Client: What is the target, and where does the antibody sit?

Consultant: It is a carrier domain-containing protein from Micromonosporaceae, possibly just one domain of it. The site combines helical surface with neighboring loops.

Client: These are the starting sequences.

Target: MSIEVSHVLQVVLDAWERTLGIEGIHRDDNFFELGGDSITAIRMVPLISDATGADLGPMAVFDYPTPQGMAEGVVSLLESE

Antibody Fv: VH: EVQLVESGGGLVQPGGSLRLSCAASGFLFSGDSIHWVRQAPGKGLEWVASISGSGSSTSYADSVKGRFTISADTSKNTAYLQMNSLRAEDTAVYYCARLALTGIGGTAQLNFYWGQGTLVTVSS VL: DIQMTQSPSSLSASVGDRVTITCRASQSISEELAWYQQKPGKAPKLLIYSASSLQSGVPSRFSGSRSGTDFTLTISSLQPEDFATYYCQQLYEDPLTFGQGTKVEIK

The two are predicted to dock like this:
Amino acid sequence: MSIEVSHVLQVVLDAWERTLGIEGIHRDDNFFELGGDSITAIRMVPLISDATGADLGPMAVFDYPTPQGMAEGVVSLLESE
Amino acid sequence: EVQLVESGGGLVQPGGSLRLSCAASGFLFSGDSIHWVRQAPGKGLEWVASISGSGSSTSYADSVKGRFTISADTSKNTAYLQMNSLRAEDTAVYYCARLALTGIGGTAQLNFYWGQGTLVTVSS
Amino acid sequence: DIQMTQSPSSLSASVGDRVTITCRASQSISEELAWYQQKPGKAPKLLIYSASSLQSGVPSRFSGSRSGTDFTLTISSLQPEDFATYYCQQLYEDPLTFGQGTKVEIK
Repeated sequence: MSIEVSHVLQVVLDAWERTLGIEGIHRDDNFFELGGDSITAIRMVPLISDATGADLGPMAVFDYPTPQGMAEGVVSLLESE
Repeated sequence: EVQLVESGGGLVQPGGSLRLSCAASGFLFSGDSIHWVRQAPGKGLEWVASISGSGSSTSYADSVKGRFTISADTSKNTAYLQMNSLRAEDTAVYYCARLALTGIGGTAQLNFYWGQGTLVTVSS
Repeated sequence: DIQMTQSPSSLSASVGDRVTITCRASQSISEELAWYQQKPGKAPKLLIYSASSLQSGVPSRFSGSRSGTDFTLTISSLQPEDFATYYCQQLYEDPLTFGQGTKVEIK
């Protein structure tokens, strides 16, 4: 059973919107340009890890600063397990 | 290494205005934010305001909302606190602080790095 | 807003005493709590980050712990340089609120 990036992308977008308190985040928006910081980055990661089962570290948003990039990273982690 | 230097404090009358500066030396990363914390004489620490590294997100304590404005000039590595409609209870040492997340040694560390403080006195 | 209730507001102790200071958060803040030491005329100095992690350069007599929303700073054997005021701060969400402080005085 393959993991759909588009499904994971929706999980990521929802987590970002909840954490940043904004709606309508685009898949290529930059977390820090949207007003994210180190506090919101730390709070956001568990939301995605809990929802997907991926083991994201607290520094994940620095590696994947867009929702699309993060979704692709999550899929990559899950497929390597 | 990043150091913070506050300036702009002084004596001001009630109802007056003052602008504080927080100049950062060294490099500020994308996830860094700048915060203002104040301490009235003989009292505890009170968080006042924050601005994200991009300048696009700000937050204020209820005690200053509508009177104080935090801003940043990223080209100068400097944050500002514009204080309007000053009151006697705004008298305090004002600290700026950098909030940063580092991954040195493979573990995340979220820390507040303080400047030296600048005194604001609001008195007739 | 998250309230941080720190106790006691002051205490008197002798060199060599074990000192315990507590902060209670009004809601869950995970491990996002820092402890600071402040001496007169100085900015606060970080002692403990992430509830229990000792900051580099801080003596090992300082320790932090968490039980739910209750956080504790312990000084295992008080030294003359430890007479100061101590604050907790939550780093979970803005406003990044502080406890009211605990003044540790010489008995």

Consultant: Numbering runs sequentially along each chain, and antibody residues are marked heavy or light. All structures and binding effects here are predictions, not experimental findings.

Client: Should I prioritize heavy Leu101 to Asn with heavy Ala108 to Met? In CDR-H3, the leucine contacts target Ser38, Ile42, Met59 and Phe62, and the alanine meets Pro58.

Consultant: No, predicted binding falls sharply, and no reliable pose emerges. Asparagine may be too polar for that greasy patch, or methionine too large, but the effects can't be separated.

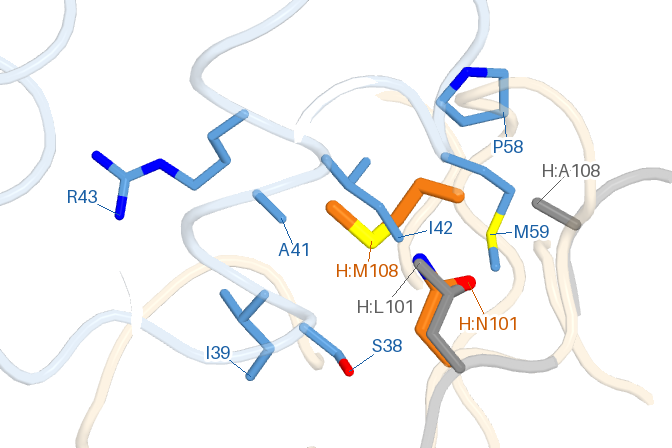
Heavy Leu101 to Asn and Ala108 to Met are overlaid on the earlier pose near target Ile42, Pro58 and Met59, with old side chains gray, new ones orange and target residues blue. These views use one predicted model apiece and draw its polar contacts as dashes; some don't hold up in repeat predictions, and the text doesn't count them.

Client: Is heavy Ser30 to Arg with heavy Gly31 to Tyr a gain-of-binding variant? In CDR-H1, the serine rests on target Phe32, and the glycine backbone hydrogen-bonds to Ser38.

Consultant: No, it loses predicted binding. Its placement is uncertain, though either large side chain might obstruct this close backbone approach.

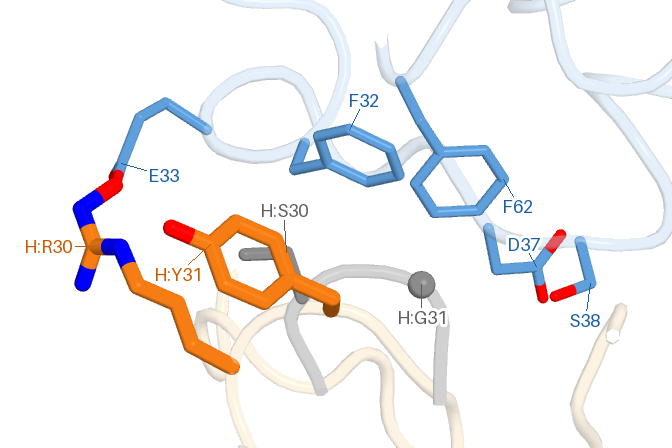
Heavy Ser30 to Arg and Gly31 to Tyr appear with target Phe32 and Ser38.

Client: Is heavy Leu99 to Met likely to hurt? This CDR-H3 leucine lies against target Ile39.

Consultant: Yes, it is predicted to hurt, leaving no dependable pose. Both residues are hydrophobic, so leucine's branched shape may matter.

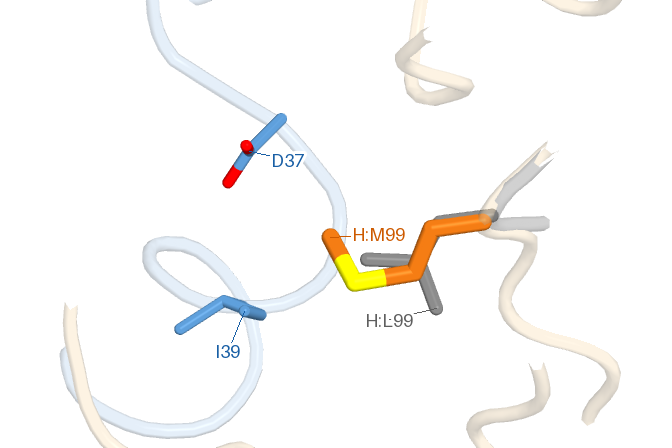
Heavy Leu99 to Met is shown with target Asp37 and Ile39.

Client: Is heavy Ser56 to Arg with light Glu32 to Phe affinity-enhancing or affinity-reducing? The CDR-H2 serine hydrogen-bonds to the backbone of target Glu33 and Gly35, while the CDR-L1 glutamate grazes Ile42.

Consultant: It is expected to be enhancing, and becomes the working design. Arginine keeps the Glu33 bond and phenylalanine settles against Ile42, although heavy Leu101 loses its backbone bond to target Ser38. A ring plausibly suits isoleucine better than a charge does, but neither mutation can take the credit alone.

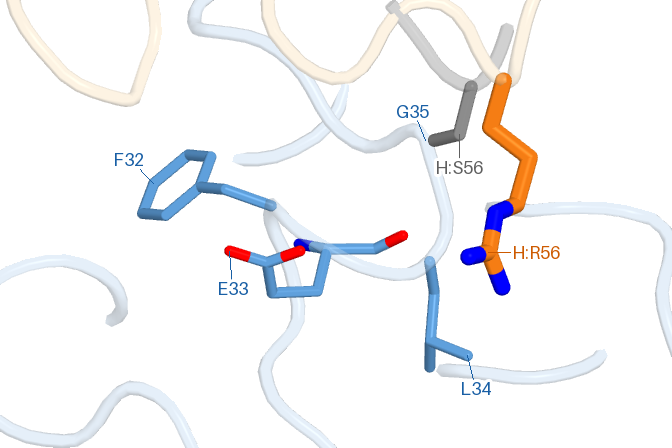
Heavy Ser56 to Arg is shown beside target Glu33, Leu34 and Gly35.

Client: Should I prioritize light Ser52 to Thr, at a CDR-L2 position with no lasting target contact?

Consultant: There's no particular reason to, as predicted binding is about unchanged. Threonine also stays clear of the target. Heavy Leu101 regains its bond to target Ser38, without evident benefit, and the serine stays.

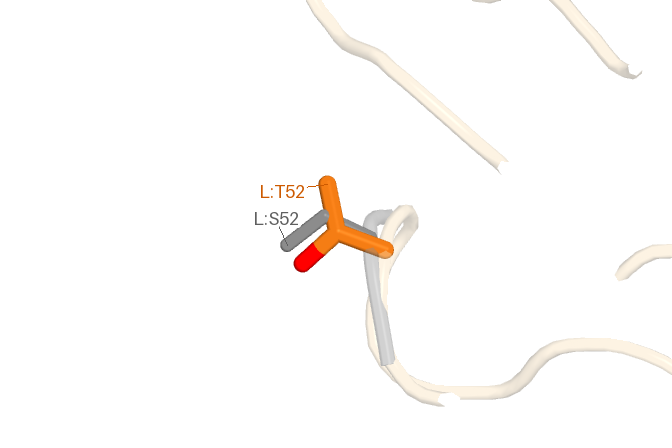
Light Ser52 to Thr has no target residue close enough to draw.

Client: Does light Leu96 to Glu count as a gain of binding? The CDR-L3 leucine touches target Ile39.

Consultant: No, the prediction is a large loss, with no trustworthy pose. Burying a carboxylate against isoleucine probably strips away its water without offering a polar partner.

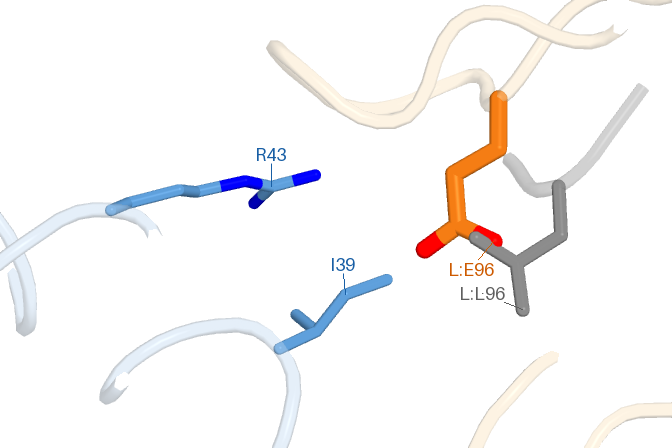
Light Leu96 to Glu appears with target Ile39 and Arg43.

Client: Would heavy Ser54 to Gly hurt the interaction? In the working design, this CDR-H2 serine leans on target Glu33.

Consultant: Yes, the model suggests it does. Glycine only brushes target Phe32, so removing the side chain seems to cost a contact and may loosen the loop.

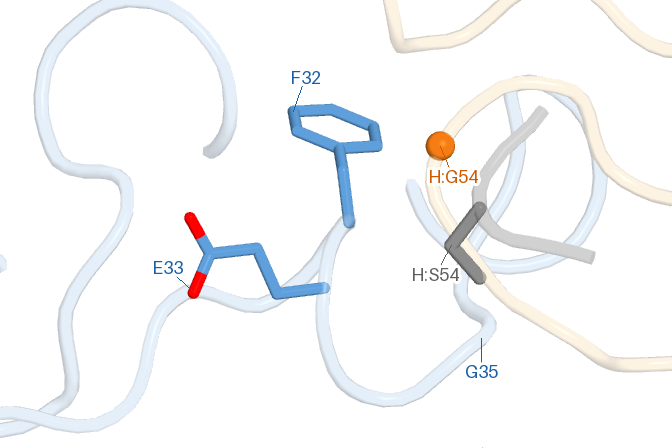
Heavy Ser54 to Gly is shown with target Phe32, Glu33 and Gly35.

Client: Which way does affinity go for heavy Gly31 to Gln with light Tyr92 to Met? The glycine bonds to target Ser38, and the CDR-L3 tyrosine lies against Arg43.

Consultant: It is expected to drop steeply, and the pose is unresolved. Both variants replacing heavy Gly31 fare worse, suggesting little room there, but each includes another mutation.

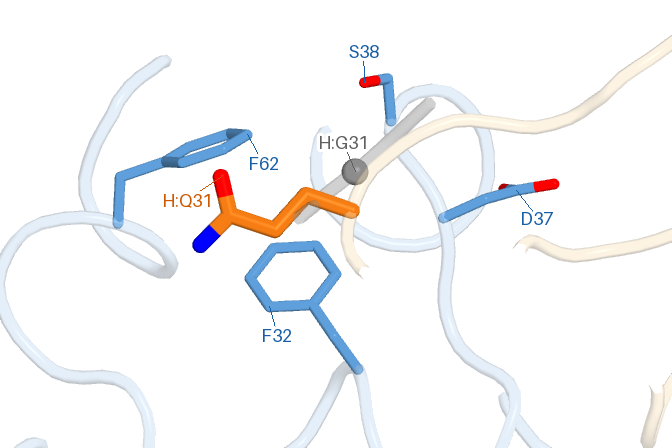
Heavy Gly31 to Gln appears near target Phe32, Asp37, Ser38 and Phe62.

Client: Is heavy Leu110 to Trp worth prioritizing? This CDR-H3 leucine now contacts target Ile39.

Consultant: No, predicted binding falls. Tryptophan meets target Ile42 and the pose shifts. Heavy Ser33 gains contacts with target Asp37 and Ser38, but heavy Ser30 leaves target Phe32, heavy Gly31 loses a bond to Ser38, and heavy Leu101 leaves Met59. The bulky ring apparently displaces the existing fit.

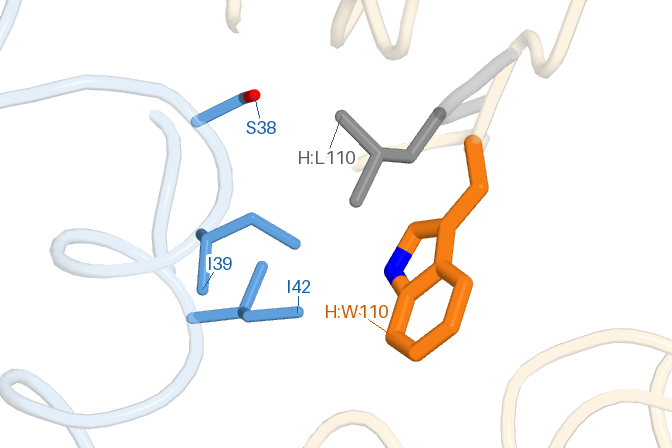
Heavy Leu110 to Trp is shown with target Ser38, Ile39 and Ile42.

Client: Does heavy Ser33 to Asn gain binding? The CDR-H1 serine just reaches target Asp37.

Consultant: No, it loses a great deal in the prediction, and no convincing pose remains. So faint a contact doesn't explain that, though space may be tight.

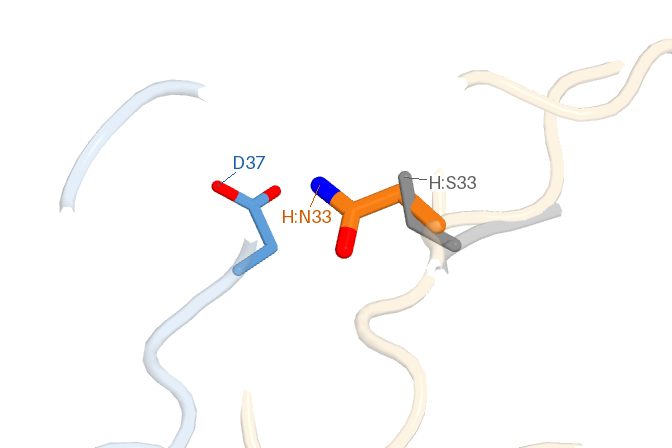
Heavy Ser33 to Asn is overlaid on the earlier pose beside target Asp37.

Client: Is heavy Ile104 to Val with heavy Phe112 to Met likely to hurt? Neither CDR-H3 residue consistently touches the target.

Consultant: No, the modelled interaction stays about the same, presumably because neither replacement engages the target either. They aren't carried forward.

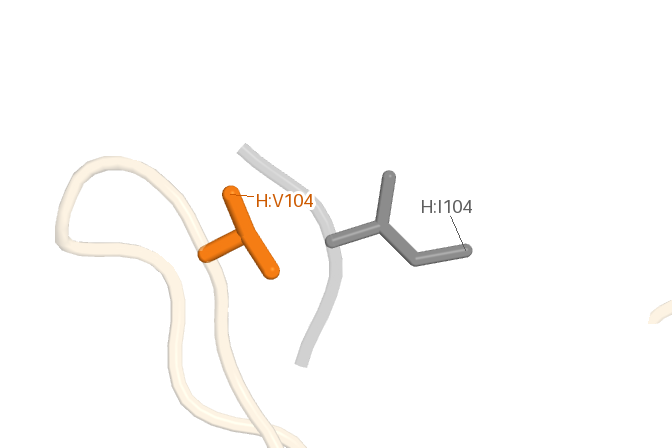
Heavy Ile104 to Val is shown with no target residue within drawing range.

Client: Would light Tyr92 to Arg, replacing the ring against target Arg43, enhance or reduce affinity?

Consultant: It is expected to reduce it. The new residue makes a backbone hydrogen bond to Arg43 but brings positive charges together, and light Glu93 loses its salt bridge to Arg43. Repulsion probably outweighs the contacts gained by heavy Ser33 and Leu101 around target Asp37 and Ser38.

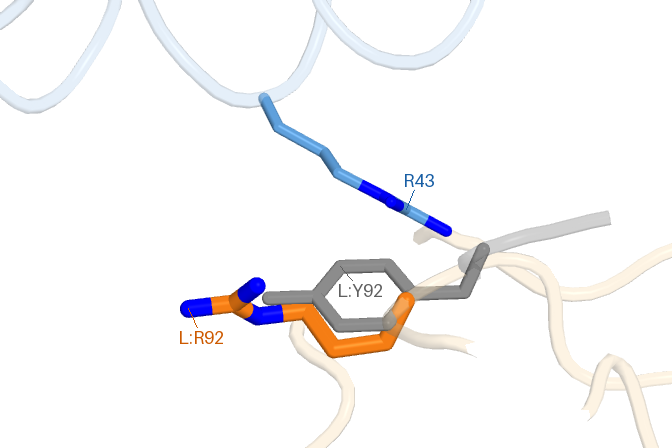
Light Tyr92 to Arg is shown beside target Arg43.

Client: Should I prioritize heavy Ser54 to Asn with light Tyr92 to Phe? The original residues contact target Glu33 and Arg43, respectively.

Consultant: No, predicted binding falls a long way, with no reliable placement. Asparagine adds bulk and phenylalanine removes a hydroxyl, and either could be responsible.

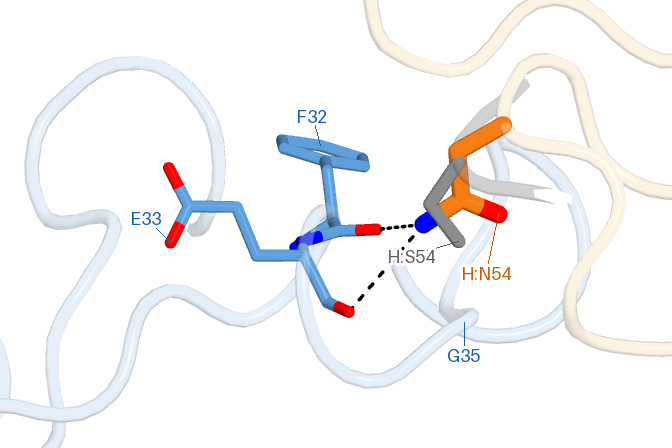
Heavy Ser54 to Asn appears with target Phe32, Glu33 and Gly35.

Client: Is heavy Gly106 to Lys a gain-of-binding mutation? This CDR-H3 glycine skims target Pro58.

Consultant: No, it brings a large predicted loss and an uncertain pose. The slight contact explains little, but the loop may need glycine's flexibility or small size.

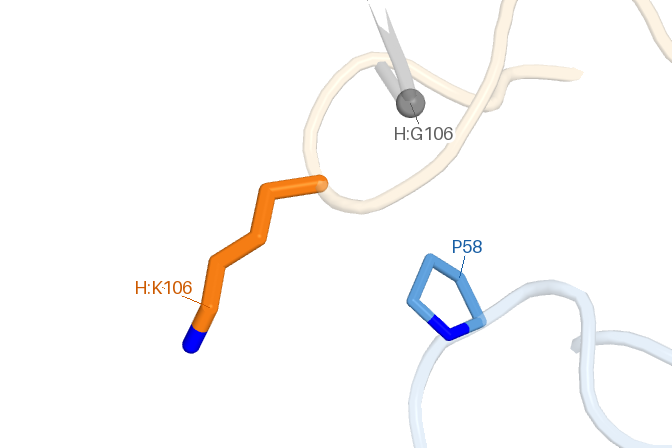
Heavy Gly106 to Lys is overlaid on the earlier pose near target Pro58.

Client: Would heavy Arg56 to Tyr with light Tyr92 to Phe hurt? The arginine bonds to the target's Glu33 backbone, and light Tyr92 rests on Arg43.

Consultant: Yes, it likely hurts badly, and the model settles on no clear pose. Both variants with light Phe92 fare very poorly, hinting that the hydroxyl matters, but neither isolates it.

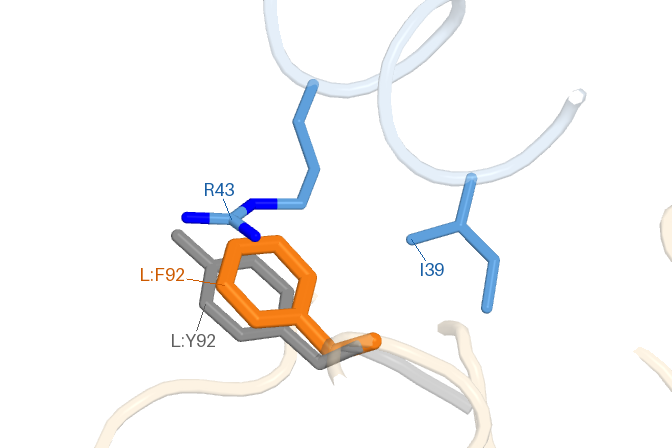
Light Tyr92 to Phe is overlaid on the earlier pose with target Ile39 and Arg43.

Client: Is light Asp94 to Tyr enhancing or reducing? This CDR-L3 aspartate has no stable target contact.

Consultant: It is expected to be strongly enhancing, and joins the working design. Tyrosine hydrogen-bonds to target Asp37 and packs against both Asp37 and Ile39. Light Glu93 adds packing on target Arg43, while heavy Leu101 trades Ile42 for Ser38. Tyrosine probably suits this mixed surface because it offers a ring to the isoleucine and a hydrogen-bond donor to the aspartate.

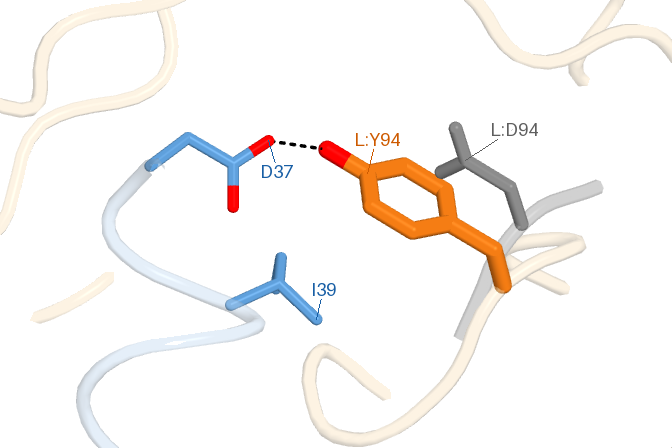
Light Asp94 to Tyr is shown with target Asp37 and Ile39.

Client: Should I prioritize light Leu91 to Arg? This CDR-L3 leucine lightly touches target Ile39 and Ile42.

Consultant: No, predicted binding falls sharply. Arginine only grazes Ile39. Heavy Leu101 regains target Ile42, but light Glu93 loses its packing and salt bridge with Arg43, and heavy Arg56 loses its bond to target Glu33. A long, charged side chain by this hydrophobic patch seems to unsettle the wider interface.

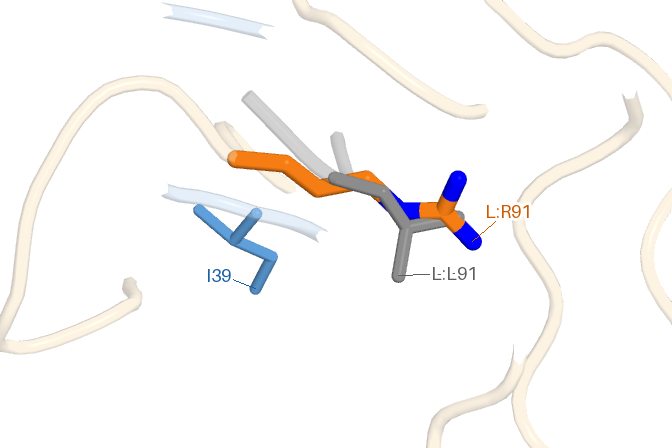
Light Leu91 to Arg appears beside target Ile39.

Client: Which design is best overall?

Consultant: The one combining heavy Ser56 to Arg, light Glu32 to Phe and light Asp94 to Tyr. It is predicted to bind far better than the start, with a confidently modelled interface.

Its sequence is: VH: EVQLVESGGGLVQPGGSLRLSCAASGFLFSGDSIHWVRQAPGKGLEWVASISGSGRSTSYADSVKGRFTISADTSKNTAYLQMNSLRAEDTAVYYCARLALTGIGGTAQLNFYWGQGTLVTVSS VL: DIQMTQSPSSLSASVGDRVTITCRASQSISEFLAWYQQKPGKAPKLLIYSASSLQSGVPSRFSGSRSGTDFTLTISSLQPEDFATYYCQQLYEYPLTFGQGTKVEIK

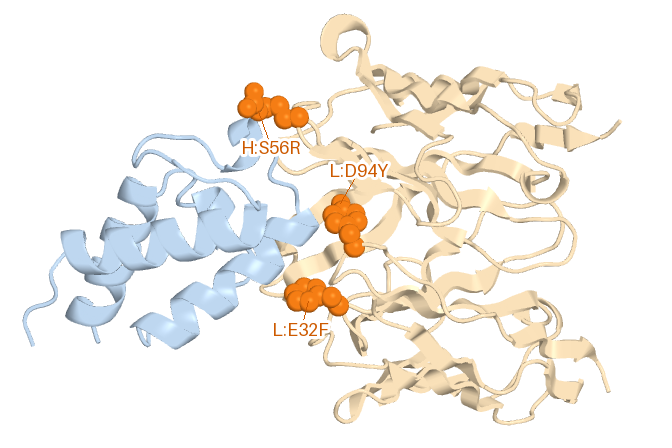
The whole final complex shows the target in pale blue, the binder in pale orange and the changed side chains as orange spheres.

Client: What does this target want from a binder?

Consultant: The predictions favor nonpolar cover for its hydrophobic residues: heavy Leu99 and light Leu96 on target Ile39, heavy Leu101 on Met59 and Phe62, and light Phe32 on Ile42. At the charged residues, they favor light Tyr94 on target Asp37, and light Tyr92 with acidic Glu93 on Arg43. Heavy Arg56 fits along target Glu33 and Leu34, though its separate contribution is unknown.

They also favor keeping small residues at heavy Ser33, Ser54 and Gly106, and probably at heavy Gly31, whose backbone bonds to target Ser38. The changes to avoid are charges against the isoleucines, positive charge beside target Arg43, and a bulky ring in place of heavy Leu110.